# Mutating a minibinder against AriR

The target is the two-component-system connector protein AriR from Enterobacter.

Target sequence: MSKAMTQQTYNFEALHDKGLAEHFLNAGRHLNGEAEVLGSAIRCILLTGDNLSNKEIILQLIHALEITEEPEACDVIRNTLEIVVGFTRDDI

Starting binder: PKRMLREFSRIVRSILLRLLARNPDPEIRLEIEKQLEEIDESLEEVLEVLEGLDEDDEEAYEIVDNQIDKRLKKLRKIRRKVRRAQ

This is the structural model for those sequences.
């Protein structure tokens, strides 16, 4: 899959946090696994009709970490969490 | 819910330790150290409360959600103070 296809699939443009979206878009292949994890979390939130916010993304990622047993997958989820928490804004 | 809270506390602790290592302001450093201590104490207290609840209980998830919100608010305040001190 092309990078453009991956970016469209993950709906990073739906994020209110433009800094977070830009971070993942600029990182490209260096955060490929983390982008997939973030994209999956965004899709789950949008499908349930919840408000797409960094807090909701954090909750989805923590849930994913709870059910994931593979250590390498857990590491990717943890990295994604650290990035999202680091970009959480004051005015939210 | 107990694993969720443990993992979140680990992430917040990691972020606070990085801020502590990079920030020379003694007042901000004291606040960070206080929050690190509060995370450990709060984690133990909340885990005991969750032990008394069923894992499927909505109250257990509400408690975890409230703790996450509390930690995020305090983290945002410290990051604002760090930015202003520059």
């Amino acid at each position: 899959m092309s990078k453009a296809m991956t970016q469209q699939t993950y709906n990073f443009e739906a994020l209110h946090d433009k800094g977070l979206a830009e971070h993942f878009l600029n990182a490209g292949r260096h955060l490929n696994g983390e982008a997939e994890v973030l994209g999956s979390a965004i899709r789950c939130i949008l499908l349930t009709g919840d408000n797409l916010s960094n807090k909701e993304i954090i909750l989805q990622l923590i849930h994913a970490l709870e059910i994931t047993e593979e250590p390498e997958a857990c590491d990717v989820i943890r990295n994604t969490l650290e990035i999202v928490v680091g970009f959480t804004r004051d005015d939210i | 819910p107990k694993r969720m809270l443990r993992e979140f506390s680990r992430i917040v602790r990691s972020i606070l330790l990085r801020l502590l290592a990079r920030n020379p302001d003694p007042e901000i450093r004291l606040e960070i150290e206080k929050q690190l201590e509060e995370i450990d104490e709060s984690l133990e207290e909340v885990l005991e409360v969750l032990e008394g609840l069923d894992e499927d209980d909505e109250e257990a998830y509400e408690i975890v959600d409230n703790q996450i919100d509390k930690r995020l608010k305090k983290l945002r305040k410290i990051r604002r103070k760090v930015r202003r001190a520059q």

All structures and effects on binding here are computational predictions, and none has been measured experimentally.

## M4L and R10Y

The mutant combining M4L and R10Y, both in binder helix 1, is expected to be a weaker binder than the starting design. It trades a flexible methionine for a branched leucine and a positive charge for an aromatic ring. Neither design can be placed reliably on AriR, so contacts cannot explain the drop. The starting design stays.

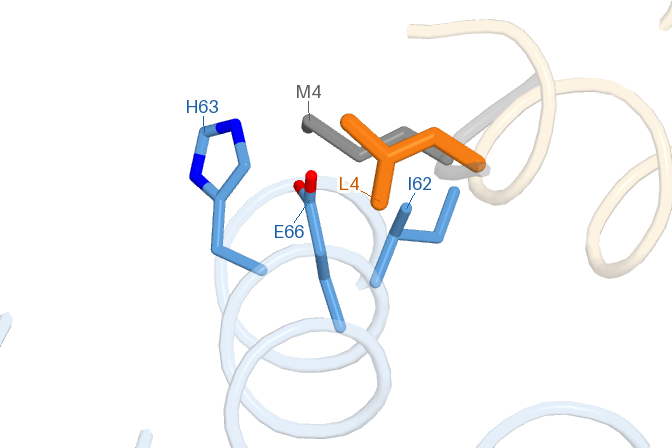
M4L near target I62, H63 and E66, with the old side chain in gray, the new one in orange and target residues in blue. Dashes in these pictures mark polar contacts in a single prediction; a bond that most other predictions lack is treated as absent in the text.

## D65F

D65F, in binder helix 3, leaves computed binding about where it was. A large hydrophobic ring replaces a small acid, but the binder's placement is uncertain with either residue. The mutation is not kept.

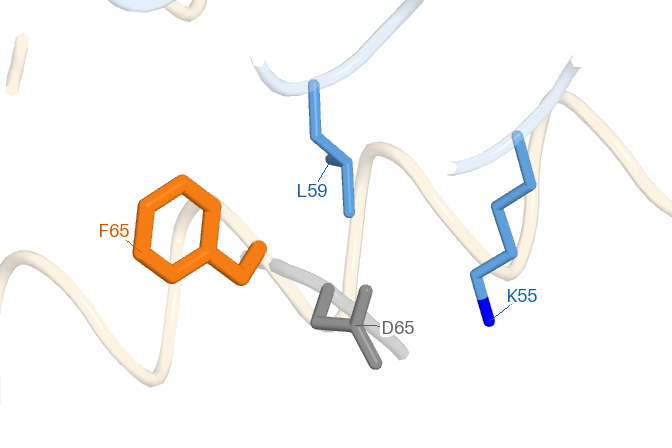
D65F with target K55 and L59.

## R79M

With R79M, farther along helix 3, expected affinity is essentially unchanged. Methionine keeps a long, flexible side chain while removing the charge. The binder still has no well-defined position on the target, and the starting design remains the best design so far.

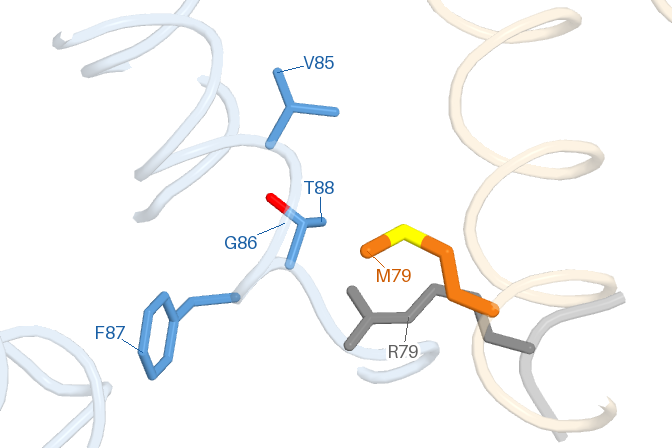
R79M beside target V85, G86, F87 and T88.

## R3M and R79M

Pairing R3M in helix 1 with R79M is expected to reduce affinity. Since R79M alone is roughly neutral, the cost probably comes from R3M or from the combination. There is no dependable model of the complex to show why, and both mutations are dropped.

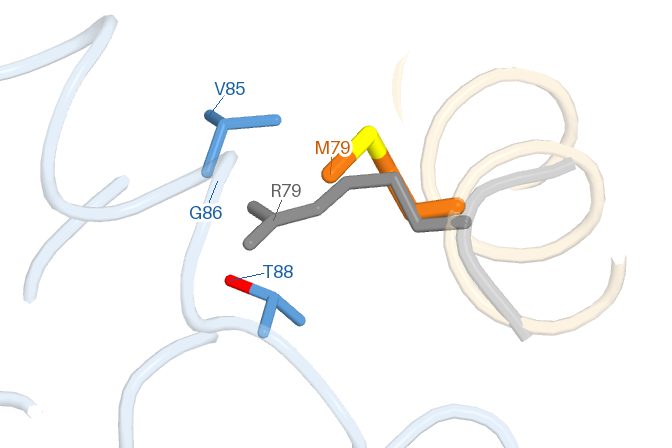
R79M near target V85, G86 and T88, with the old binder laid onto the new pose.

## R79L

Computed binding goes down with R79L. Methionine removes the same charge without a penalty, so charge loss alone is an unlikely cause. Leucine's shorter, branched shape might matter, but the docking is too uncertain to tell. The binder keeps R79.

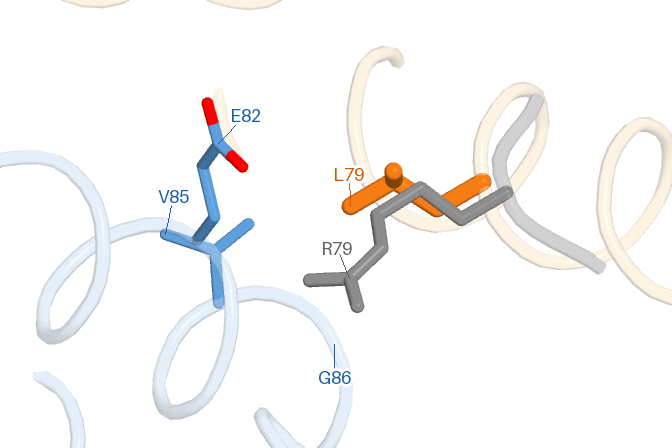
R79L near target E82, V85 and G86, with the old binder superimposed on the new pose.

## R3L and D65W

R3L and D65W together are expected to make a weaker binder. Both replace a charged residue with a hydrophobic one, and the mutant again lacks a trustworthy placement. Their effects cannot be separated, and the starting design stands.

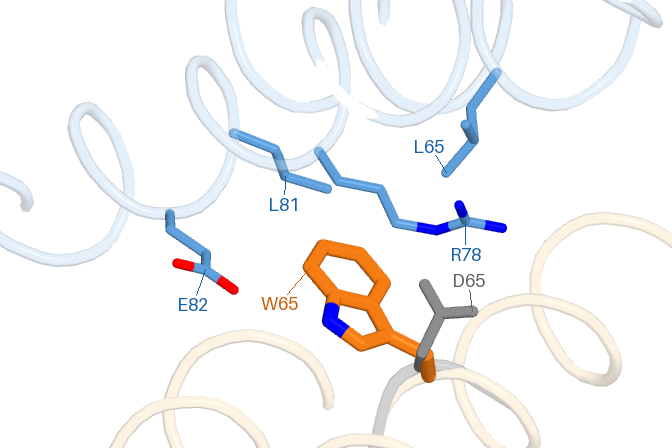
D65W near target L65, R78, L81 and E82, with the old binder overlaid on the new pose.

## R10Y and R76N

With R10Y in helix 1 and R76N in helix 3, computed binding goes up. The binder now takes a defined position on AriR. Its N76 lies against target loop residues R89 and D90, while its Y10 makes no consistent contact.

A small, neutral amide plausibly suits this loop better than an arginine, which would bring positive charge toward target R89. Neither mutation is tested alone, however, so the gain belongs to the pair. Both are carried forward.

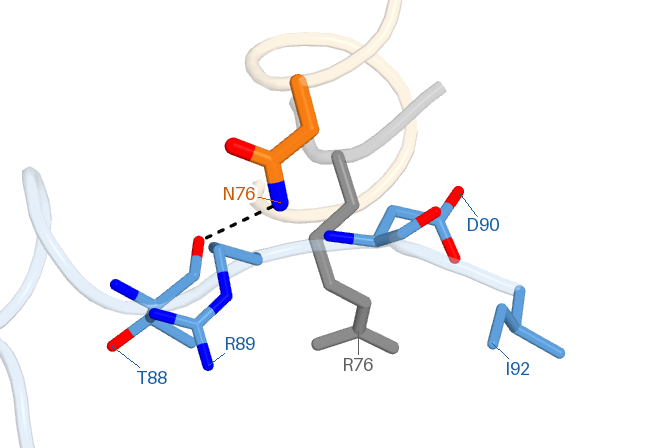
R76N with target T88, R89, D90 and I92.

## M4K and R80Q

Adding M4K and R80Q is expected to reduce affinity. In the best design so far, binder M4 rests against target I62 and E66, and binder R80 hydrogen-bonds to the backbone of target D90. The mutant no longer docks reliably. A charge beside hydrophobic I62 could be responsible, as could the shorter reach of glutamine. Neither mutation is kept.

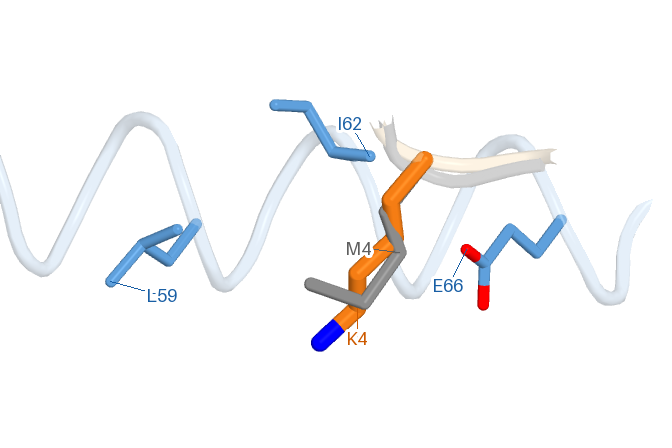
M4K with target L59, I62 and E66.

## D65T

D65T makes little difference to computed binding. Binder D65 forms a salt bridge with target K55, whereas threonine leans against target L59. The new packing may offset the lost charge pair, or both may contribute little. D65 stays.

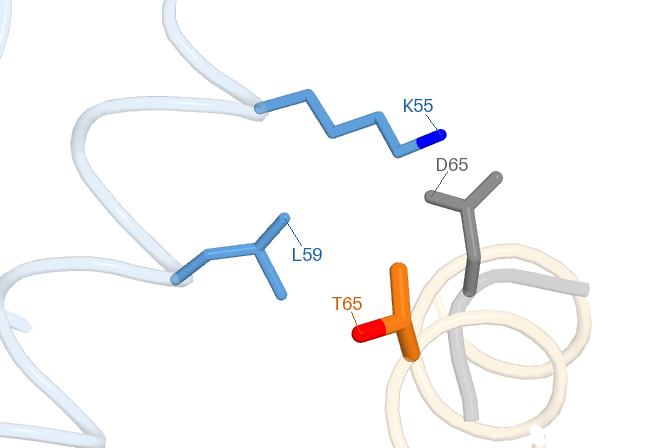
D65T beside target K55 and L59.

## S14R

The S14R mutant, changed in helix 1, is expected to be a stronger binder. Serine only grazes target E82, while arginine lies along it and forms a salt bridge. The added reach and complementary charge likely explain the gain. Elsewhere, binder I68 shifts its contact from target L59 to K55. S14R joins the best design so far.

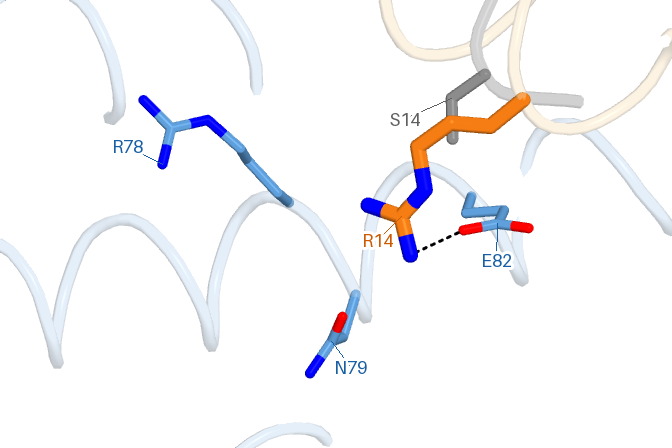
S14R with target R78, N79 and E82.

## E7R

E7R sends computed binding sharply down. Binder E7, in helix 1, sits against target L65 and forms a salt bridge with target R78. With arginine here, the binder loses its defined placement. The likely reason is that reversing the charge turns attraction to R78 into repulsion. E7 is retained.

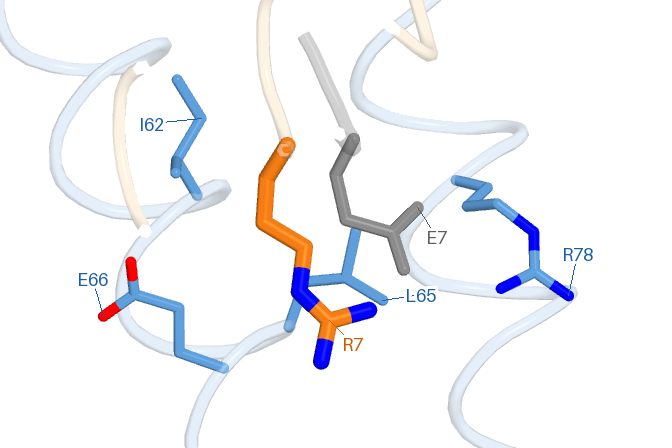
E7R among target I62, L65, E66 and R78.

## I11T

I11T, in helix 1, is expected to enhance affinity. Isoleucine contacts target R78, L81, E82 and V85, and threonine keeps all but R78. A smaller, partly polar side chain may suit a patch where charged and hydrophobic residues meet.

The interface also adjusts elsewhere, which may contribute. Binder I68 regains target L59 and binder L72 reaches target T88, while binder Y10 loses a contact with target R78 and binder R79 loses a hydrogen bond to the backbone of target V85. I11T is carried forward.

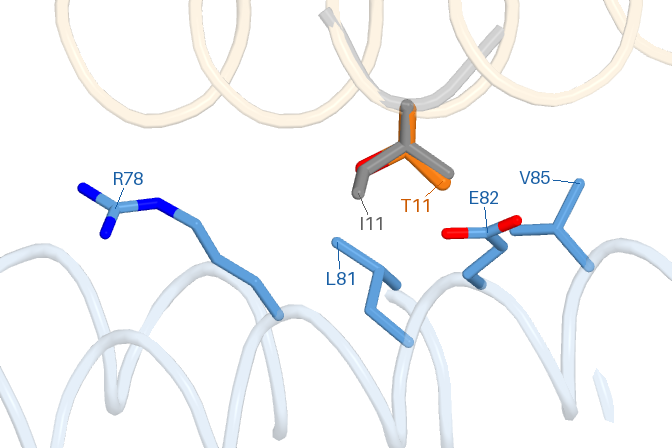
I11T with target R78, L81, E82 and V85.

## P1Y and E7I

The mutant carrying P1Y and E7I is expected to be a much weaker binder. Binder P1, at the tip of the chain, only brushes target E66, whereas E7 contacts target L65 and pairs with R78. No reliable placement survives the changes. Isoleucine cannot form that salt bridge, so together with E7R the result points to the loss of glutamate, although P1Y may share the blame. Both are discarded.

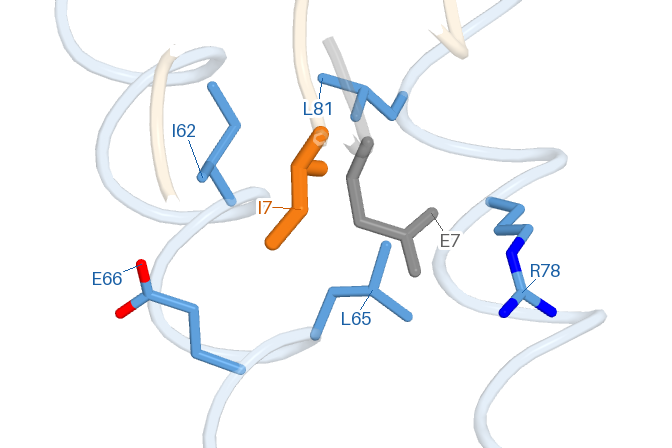
E7I among target I62, L65, E66, R78 and L81.

## Y61Q

Computed binding goes down steeply with Y61Q, in helix 3. Neither tyrosine nor glutamine contacts the target consistently. The mutant even gains a contact between binder R18 and target E82, and a hydrogen bond from binder R79 to the backbone of target V85. The contacts therefore do not explain the loss. Y61 stays.

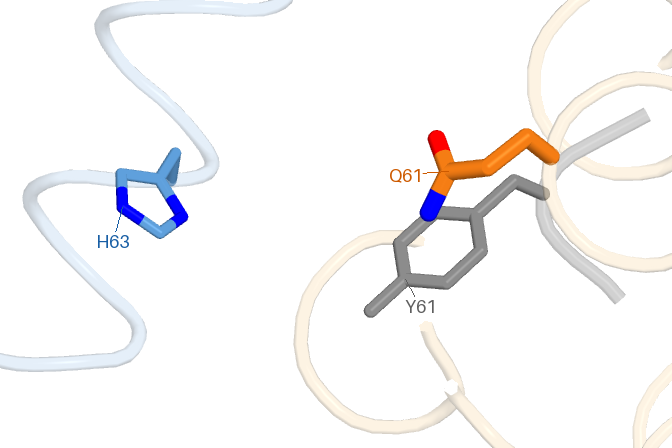
Y61Q with target H63.

## I15L and I68V

Together, I15L in helix 1 and I68V in helix 3 are expected to enhance affinity. Binder L15 touches target E82 and V85, just as isoleucine does. The shorter V68 contacts target K55 in place of L59, and binder R79 recovers its hydrogen bond to the backbone of target V85.

Both mutations preserve hydrophobic character, which suggests a better fit of shape, though neither can be credited alone. This mutant becomes the best design so far.

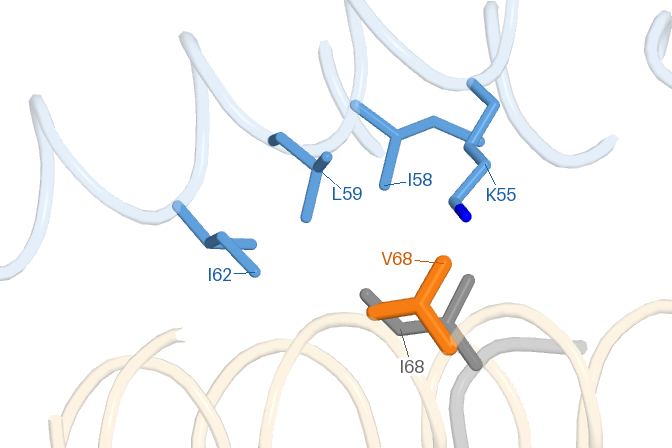
I68V with target K55, I58, L59 and I62.

## F8L

The F8L mutant is expected to bind about as well as the best design so far. In helix 1, phenylalanine lies against target I58 and I62, while the smaller leucine only just reaches I62. New contacts from binder Y10 to target R78 and from binder V68 to target I58 may compensate. F8 is kept.

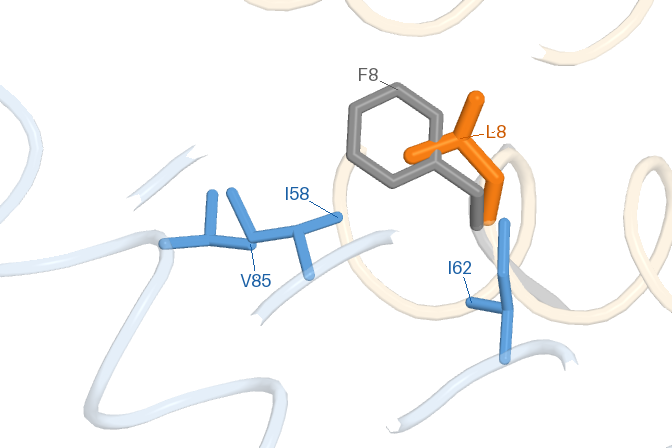
F8L near target I58, I62 and V85.

## R79K

With R79K, computed binding goes up. Both side chains rest against target G86 and hydrogen-bond to the backbone of target V85, G86 and T88, where a helix ends and its free carbonyls can welcome a positive charge. Arginine also comes close to the like charge of target R89, whereas lysine does not. Lysine thus seems to keep the attraction with less repulsion. Binder L72 also gains a contact with target K55, and R79K is carried forward.

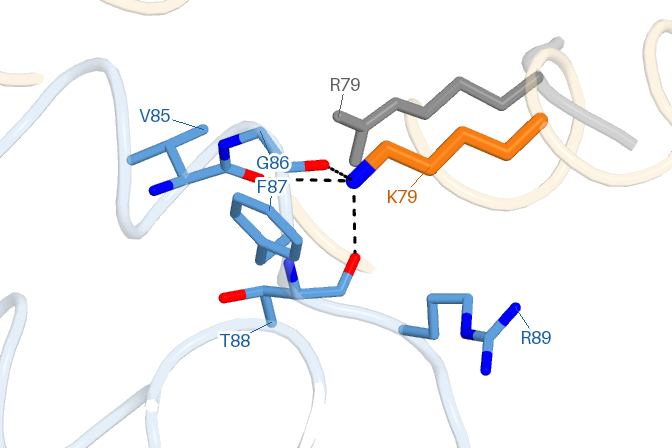
R79K beside target V85, G86, F87, T88 and R89.

## K34Q

K34Q has no appreciable effect on expected affinity. The position lies in binder helix 2, and neither lysine nor glutamine makes a lasting contact with AriR, consistent with a site outside the interface. The mutation is not adopted.

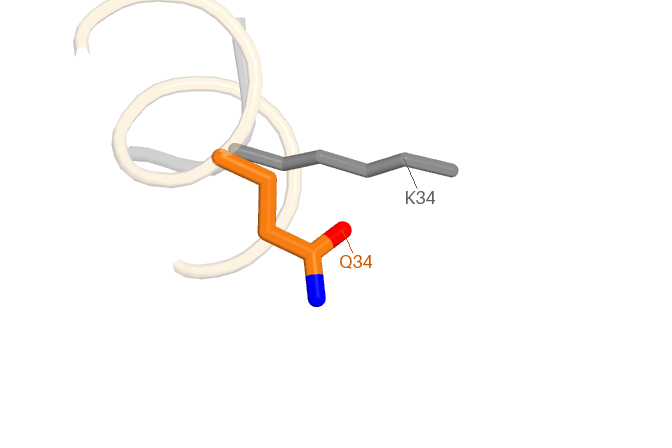
K34Q, with no target residue close enough to be drawn.

## The resulting design

The best design overall carries R10Y, I11T, S14R, I15L, I68V, R76N and R79K. It is expected to be a much stronger binder than the starting design, and its interface is predicted with confidence.

Final binder: PKRMLREFSYTVRRLLLRLLARNPDPEIRLEIEKQLEEIDESLEEVLEVLEGLDEDDEEAYEIVDNQVDKRLKKLNKIKRKVRRAQ

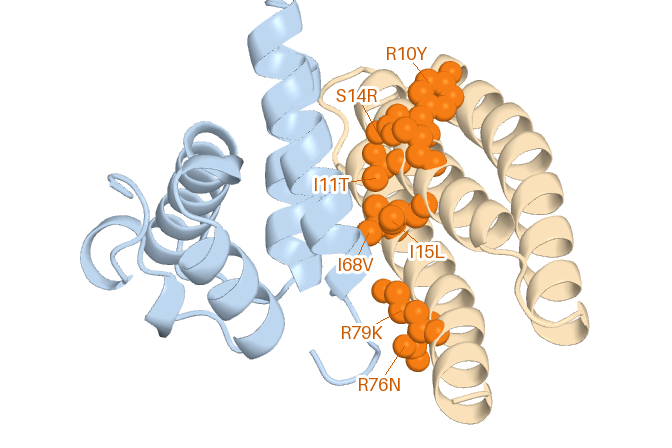
The whole final complex, with the target in pale blue, the binder in pale orange and side chains that differ from the start as orange spheres.

## What AriR wants from a binder

The predictions favor a hydrophobic center bordered by matched charges, presented by binder helices 1 and 3. In the final model, binder M4 and F8 share target I62, F8 and L72 share target I58, V68 meets target L59, and T11 and L15 meet target V85. More bulk is not always preferred: threonine is favored over isoleucine at position 11, and L15 with V68 over isoleucines at those sites.

The clearest charge preferences lie on helix 1. The models favor glutamate at binder position 7, facing target R78, and arginine at position 14, facing target E82, which also pairs with binder R18. On helix 3, binder D65 and D69 form salt bridges with target K55, although D65 appears replaceable.

At the target's helix end and the loop that follows, the predictions favor hydrogen-bond donors that avoid crowding target R89 with positive charge. Binder K79 engages the backbone, N76 hydrogen-bonds to target D90, and R80 forms a salt bridge with the same aspartate.

The changes to avoid, by these estimates, are above all replacing binder E7 or exchanging Y61 for glutamine, even though the role of Y61 is unexplained. The M4K and R80Q pair is also disfavored, and the hydrophobic replacements at positions 3, 65 and 79 bring no predicted gain in the starting design.